An antibody Fv against a HicB-like antitoxin domain

The surface this antibody covers on the HicB-like antitoxin domain protein from Bacillota is strongly acidic. It runs from carboxylate-rich loops, across a few strands, onto helices where hydrophobic side chains lie among more acids.

Target: MGKIFYPAVFHPEDDGGYSVDFPDLLGCVTEGDTLEEAMAMAEDALGIYLYTLKEDKEEASAPSSPADIKVGGRDFVTLIEYDEVAYLKRTDSHAVKKTLTIPAWMDVLAKEHNLNFSNVLQNAIRRELNLA

Starting Fv: VH: EVKLVESGGGLVQPGGSLKLSCAASGIKFLQYGMSWVRQTPEKRLEWVAYISGIGTVTYYPDTVKGRFTISRDNAKNSLYLQMSSLRSEDTAMYYCARDEQDKSGKEYIDVWGAGTTVTVSS VL: DIQMTQSPSSLSASLGGKVTITCKASQDIKKYVAWYQHKPGKGPRLLIQYASTLQPDIPSRFTGSGSGRDYSFSISNLEPEDIAIYYCLQYHRRHTFGGGTQLEIK

Predicted structure:
């Protein structure tokens, strides 16, 4: 559940703005009218690309080192971050029902103390996965 | 089949507020940028808002910047346009629109809804 | 902002004929032009993208061309269902529509 970084090539355009492609990710392209916008669009495009591959149970190509990517002219390479946890929070935040069983003695004690099972479970998952 | 269905249009007084909704079906909604486009009574089309697939980027023309807010709820396959400080010149048919990416990363509109009417009148 | 000047604003033509609509951009838009057909009660319909690429379900009597700042859209063998308003869109920088062309069949 770590952060993953992919190199992206930024191509400055003659009327301003940038086109962006990911050498390791075929068809992962975007653009922006300013550097700040192009960086944000690249983050968006990378997230969609990797999430889609994971949904389709496909493996992404491993990221290349930026040092191995050759560029010419005014082009440059930078690293774009993918944080899967942050992505899931933004795109798939709806609640789902889970049917579980617990020992009866745990159920008795939990009810005596008015525990919220959903909250307890969510807190346990956050702890297990070292999430915020 | 891709389908975009707008709702929330109506009559509102100048200075008022209105929230438009768009329900998308038949697509992986997250994969697409989305736009709102309006057709004025003079039959001019004006793009009024854009949001990227995750929502990292939003953009507005100066005519509506600060008054309109585009948002999306990817879990509900829904797009929204919150409009405030409405003016008579905002009277239009409002279309939900899907942005499709060409191979260079530039985005054009490939699918439109049927529209919802907003009338701003005293 | 990129301006799109669409001409003419209205057209009247005979069945079976040919019409041409033009859009001129205020700067080079690198062929990032799309063309739309709009009929009352429906959303606009995409006909052409990237100046000349026809959409799969659109008849070949619709054509587009151009480069730089100057773009054209033509309909040949006009049919009654072609009565509509036509728009160009530049998508090189943001989105700017042309002013529209009302087509009538006389």
């Amino acid at each position: 559940m770590g952060k993953i970084f992919y190199p992206a090539v930024f191509h400055p355009e003659d009327d301003g703005g940038y086109s962006v492609d990911f050498p390791d990710l075929l068809g992962c392209v975007t653009e922006g009218d300013t550097l700040e916008e192009a960086m944000a669009m690249a983050e968006d495009a990378l997230g969609i690309y990797l999430y889609t591959l994971k949904e389709d149970k496909e493996e992404a190509s491993a990221p290349s080192s930026p040092a191995d990517i050759k560029v010419g002219g005014r082009d440059f390479v930078t690293l774009i971050e993918y944080d899967e946890v942050a992505y899931l929070k933004r795109t798939d935040s709806h609640a789902v029902k889970k049917t579980l069983t617990i020992p009866a003695w745990m159920d008795v004690l939990a009810k005596e103390h008015n525990l919220n099972f959903s909250n307890v479970l969510q807190n346990a998952i956050r702890r297990e996965l070292n999430l915020a | 089949e891709v389908k975009l269905v707008e709702s929330g249009g109506g009559l509102v007084q100048p200075g008022g507020s209105l929230k438009l909704s768009c329900a998308a079906s038949g697509i992986k909604f997250l994969q697409y940028g989305m736009s709102w486009v309006r057709q004025t009574p003079e039959k001019r089309l004006e793009w009024v808002a854009y949001i990227s697939g995750i929502g990292t980027v939003t953009y507005y023309p100066d005519t509506v910047k600060g008054r309109f807010t585009i948002s999306r709820d990817n879990a509900k396959n829904s797009l929204y346009l919150q409009m405030s400080s409405l003016r008579s010149e905002d009277t239009a048919m409002y279309y939900c629109a899907r942005d499709e990416q060409d191979k260079s990363g530039k985005e054009y509109i490939d699918v439109w809804g049927a529209g919802t009417t907003v009338t701003v009148s005293s | 902002d990129i301006q799109m000047t669409q001409s003419p604003s209205s057209l009247s033509a005979s069945l079976g004929g040919k019409v041409t609509i033009t859009c001129k951009a205020s700067q080079d838009i690198k062929k990032y032009v799309a063309w739309y057909q709009h009929k009352p009660g429906k959303g606009p319909r995409l006909l052409i993208q990237y100046a000349s690429t026809l959409q799969p379900d659109i008849p070949s009597r619709f054509t587009g061309s151009g480069s730089g700042r100057d773009y054209s859209f033509s309909i040949s063998n006009l049919e009654p269902e072609d009565i509509a308003i036509y728009y160009c869109l530049q998508y090189h920088r943001r989105h700017t529509f042309g002013g529209g062309t009302q087509l009538e069949i006389k």

Every structure and binding outcome here is a prediction from modeling, not a measurement. Numbering is sequential along each chain; H: and L: mark the heavy and light chains, and unprefixed residues are the target's.

At the start, CDR-H2 wraps around D44, CDR-H1 lies along the helix from I48 to D56, CDR-H3 reaches the strands, and the light chain faces the acidic loops. Each mutant is made from and compared with the best design so far, the incumbent.

With H:D102E and H:K103Y, the mutant is predicted to fall far short of the incumbent. Both original CDR-H3 residues only graze V29, and the mutant has no reliable pose, so the contacts leave the loss unexplained.

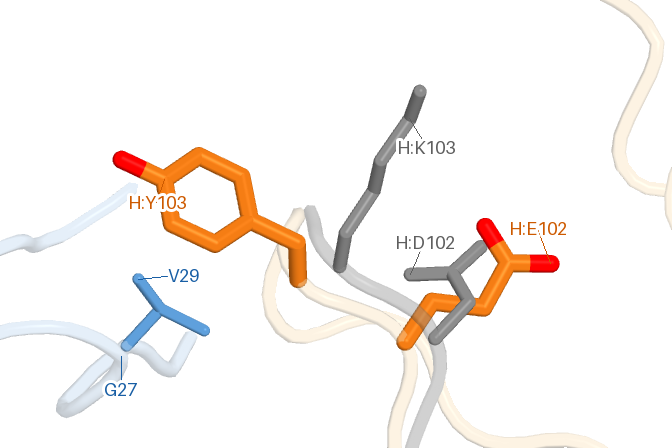
H:D102E and H:K103Y overlaid on the incumbent's pose near G27 and V29, with old side chains gray, new ones orange and target residues blue. In every panel, a dashed line is a polar contact in that particular model; the description keeps to bonds found in a majority of the models.

H:Y50N with L:R94E seems, in the model, to diminish affinity sharply. L:R94 paired with D33 and E37, whereas glutamate puts like charge beside D33. H:N50 gives up the tyrosine's packing on M41, and H:G55 and H:T56 lose backbone hydrogen bonds to D44. Either change could be costly.

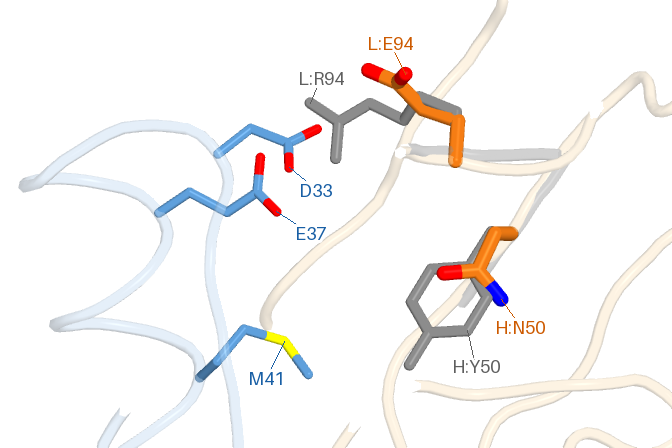
L:R94E and H:Y50N with D33, E37 and M41.

Once H:Q31M, H:G105N and L:H92N are introduced, the predicted interaction weakens greatly. Methionine cannot replace H:Q31's hydrogen bond to T52, and L:H92's bond to D15 is also at stake, while H:G105 only brushed the strand. With no dependable pose, their effects cannot be separated.

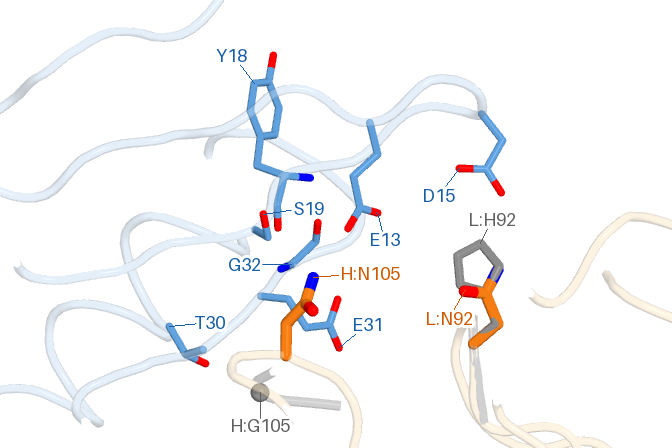
H:G105N and L:H92N overlaid on the incumbent's pose near E13, D15, T30 and E31.

Carrying H:G53E, H:I54N and L:K30H, the binder is expected to underperform badly. Its placement is uncertain, but the mutations add an acid next to D44, make polar the residue nestled against G47, I48, Y87 and R90, and remove the lysine paired with D14.

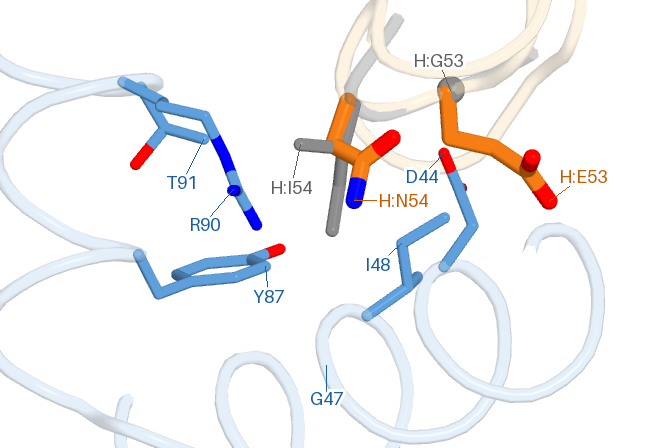
H:G53E and H:I54N overlaid on the incumbent's pose near D44, I48, Y87 and R90.

H:L30H with H:Q101F appears to lower computed affinity. The histidine keeps leucine's contacts with Y51, Y87 and T91 and adds hydrogen bonds to E55 and Y87. The phenylalanine trades a hydrogen bond to the V29 backbone for packing on T30 and M41. Meanwhile H:I54 loses G47, I48 and R90, which may outweigh the gains.

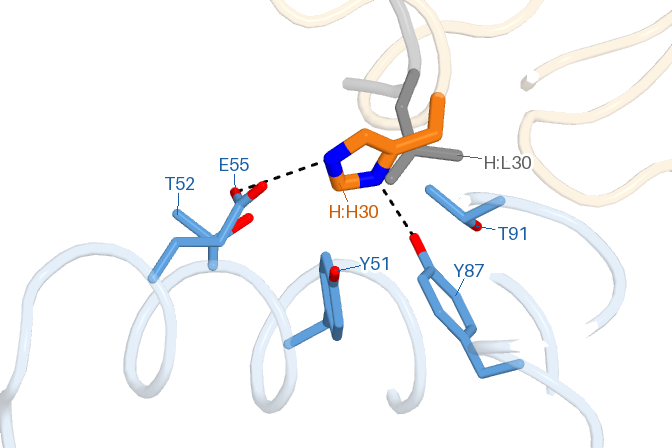
H:L30H with Y51, E55, Y87 and T91.

After H:T56S, H:G105V and H:K106R, the modeled interaction is much weaker. H:T56 touched A40 and hydrogen-bonded to D44, and H:K106 bridged E13 and E31. Serine and arginine are conservative replacements, while valine restricts a flexible glycine position, but no trustworthy pose shows which matters.

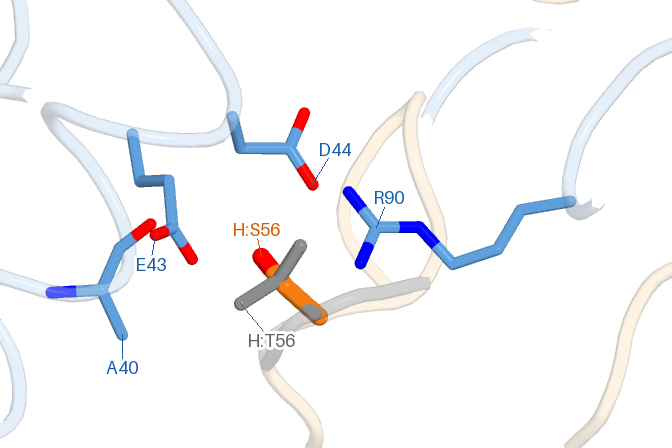
H:T56S overlaid on the incumbent's pose near A40, E43, D44 and R90.

The mutant bearing H:L30K, H:S52T and H:I54T is predicted to trail far behind. It cannot be placed with confidence. Plausibly, replacing both hydrophobic residues beside Y87 costs packing, and a branched threonine may crowd the spot where H:S52 bonds to D44.

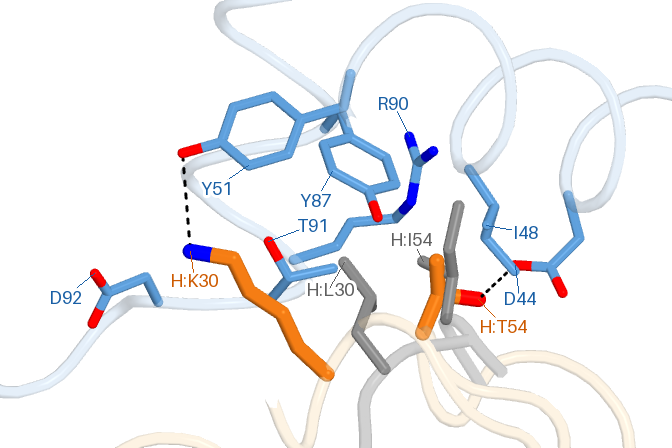
H:L30K and H:I54T with D44, I48, Y51, Y87 and R90.

H:L30H, H:V57M and L:R94H together seem to cut predicted affinity steeply. L:H94 keeps a hydrogen bond to D33 but forms neither of arginine's salt bridges. H:H30 lacks the Y87 contact, H:M57 exchanges A40 for E37, and H:T56 loses its backbone bond to D44. The missing charge is one likely contributor.

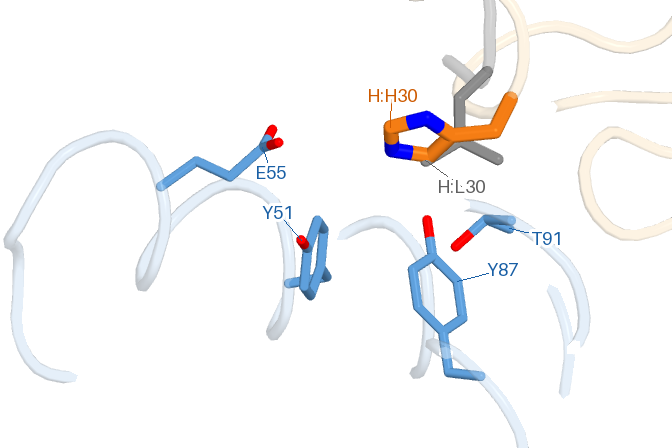
H:L30H with Y51, E55, Y87 and T91.

With H:S104T, H:G105D and H:K106R in place, the computed interaction weakens. H:T104 stays marginal. H:D105 packs along V29 to E31 and bonds to S19, but brings its charge close to E13, while H:R106 keeps only the E13 salt bridge, losing the one to E31. Poorer charge matching is a reasonable explanation.

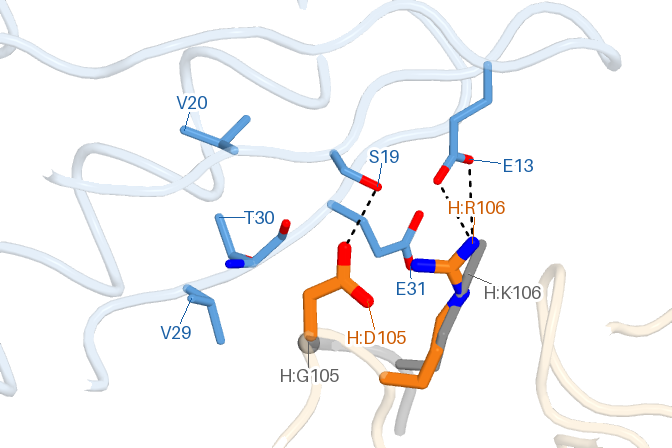
H:G105D and H:K106R with E13, S19, V29, T30 and E31.

Given H:G53A, H:I54L and H:G105T, the binder is predicted to underperform by a wide margin. Alanine adds packing on I48, threonine settles on V29 to E31, and leucine keeps isoleucine's contacts except R90. Elsewhere, the H:K28 salt bridge to D56 goes, as does packing by H:Q31 and H:Q101. Filling the glycine positions may nudge neighboring loops off the target.

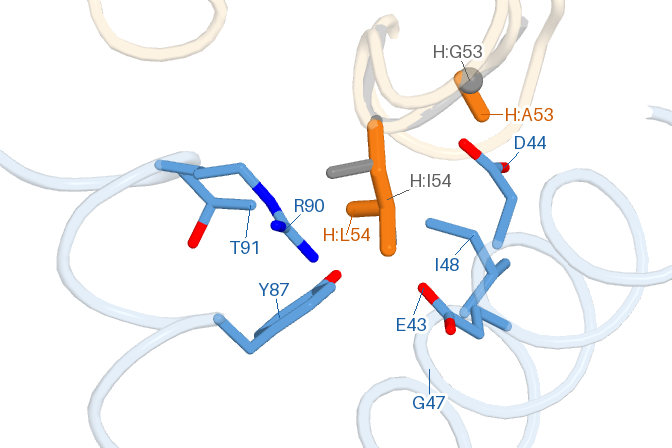
H:G53A and H:I54L with D44, G47, I48, Y87 and R90.

H:S104N, H:G105S and L:D28A appear to reduce modeled affinity. H:S105 gains a hydrogen bond to the T30 backbone, H:N104 loses serine's faint contact, and light-chain position 28 has no stable contact either way. H:Q101 stops packing on V29, and H:I54 on R90. Again, new contacts at 105 come with losses elsewhere.

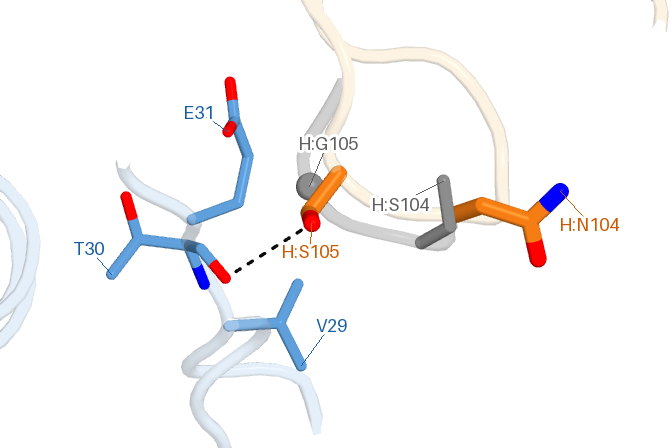
H:S104N and H:G105S with V29, T30 and E31.

Once H:Q31I and H:Y50N are introduced, the predicted interaction weakens markedly. Isoleucine still touches I48 but cannot hydrogen-bond to T52. H:N50 again loses M41, and the same H:G55 and H:T56 backbone bonds to D44 vanish. That repetition suggests the tyrosine helps hold CDR-H2 in position.

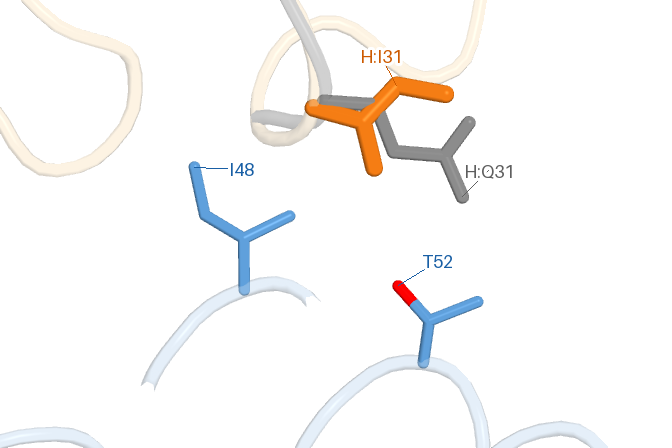
H:Q31I with I48 and T52.

With H:I54L and H:T56F, the mutant is predicted to outperform the incumbent, and it takes over. Leucine keeps most of isoleucine's packing, and its backbone now bonds to R90 as well as D44. Phenylalanine gives up A40 and the hydroxyl bond to D44, but keeps the backbone bond and lies against E43, D44 and R90. Broader packing probably repays the lost hydrogen bond. Since H:I54L also appeared in a losing mutant, its benefit may depend on its companions.

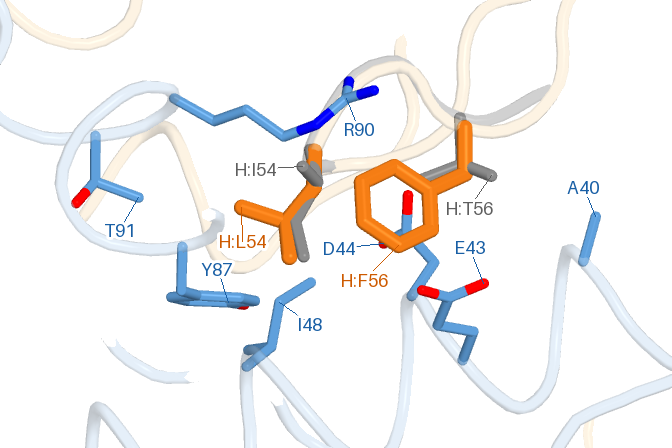
H:I54L and H:T56F with A40, E43, D44, Y87 and R90.

H:K28R, H:G55S and L:R94K seem to enhance computed affinity, and all three join the incumbent. H:R28 pairs with both E55 and D56, where lysine reached only D56. H:S55 preserves the backbone bond to D44, and L:K94 keeps both salt bridges, to D33 and E37. The added ion pair is an attractive explanation, though it is not tested alone.

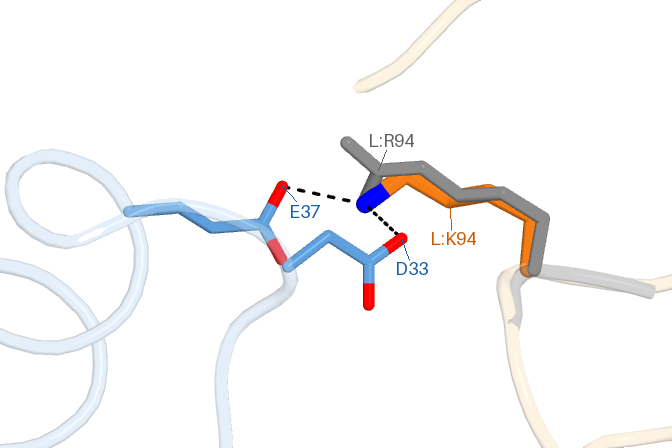
L:R94K with D33 and E37.

After H:L30W and H:Q31D, the modeled interaction is far weaker. Tryptophan keeps Y51 and adds contacts with E55 and T52, but H:R28 loses its E55 salt bridge. Aspartate retains the T52 hydrogen bond while dropping I48. The bulky ring may displace the arginine, and another acid probably suits this surface poorly.

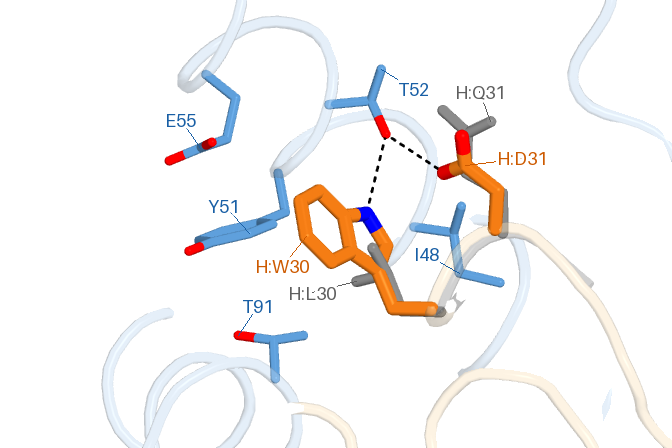
H:L30W and H:Q31D with I48, Y51, T52 and E55.

Carrying H:S52E and L:K30I, the binder is expected to fall well below the incumbent. No credible pose emerges. Glutamate would put a longer, negative side chain where serine bonded to D44, and isoleucine cannot form lysine's salt bridge with D14.

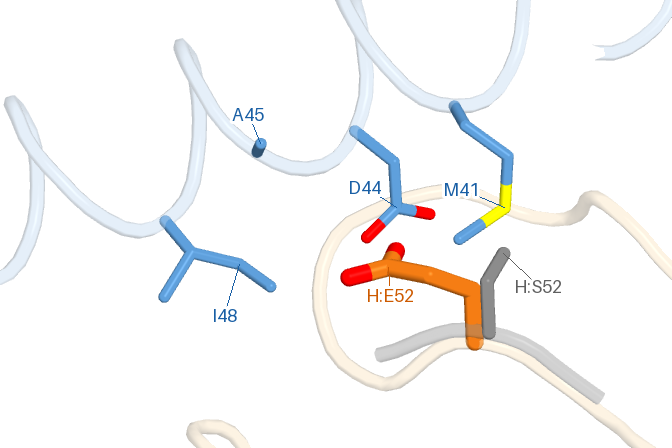
H:S52E overlaid on the incumbent's pose near M41, D44, A45 and I48.

The best design therefore carries H:K28R, H:I54L, H:G55S, H:T56F and L:R94K. It is predicted to bind far better than the start, with a confidently modeled interface.

Final Fv: VH: EVKLVESGGGLVQPGGSLKLSCAASGIRFLQYGMSWVRQTPEKRLEWVAYISGLSFVTYYPDTVKGRFTISRDNAKNSLYLQMSSLRSEDTAMYYCARDEQDKSGKEYIDVWGAGTTVTVSS VL: DIQMTQSPSSLSASLGGKVTITCKASQDIKKYVAWYQHKPGKGPRLLIQYASTLQPDIPSRFTGSGSGRDYSFSISNLEPEDIAIYYCLQYHRKHTFGGGTQLEIK

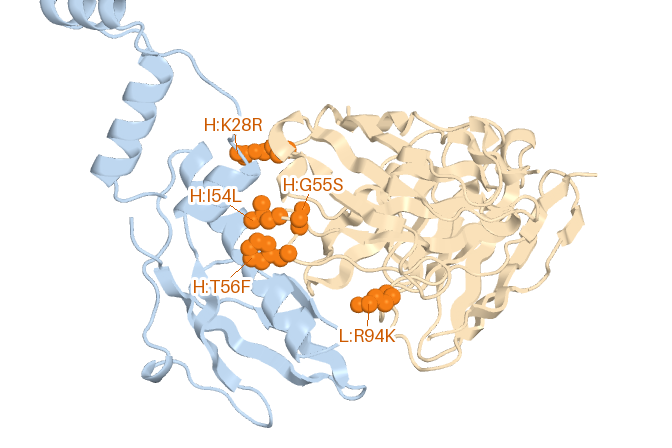
The final complex, with the target pale blue, the binder pale orange and side chains that differ from the start as orange spheres.

The predictions favor a binder that grips D44 and answers the surrounding acids with positive charge. D44 takes hydrogen bonds from the small H:S52 side chain and the backbone of heavy-chain residues 53 to 56. Around it, they favor hydrophobic packing: H:L54 against I48 and Y87, H:F56 against E43 and R90, H:V57 on M41, and H:L30 on Y51, with H:Y50 retained as a likely support. H:Q31 and H:Q101 supply neutral hydrogen bonds to T52 and the V29 backbone. Basic residues belong at H:R28 for E55 and D56, H:K106 for E13 and E31, L:K30 for D14, and L:R93 and L:K94 for the cluster of E13, D15, D33 and E37.

They disfavor added acids, lost basic residues, polar replacements at heavy-chain positions 50 and 54, and side chains in place of H:G53 or H:G105. Since every mutant combines several mutations, these preferences are inferences, and a new contact looks worthwhile only when the main ones around it survive.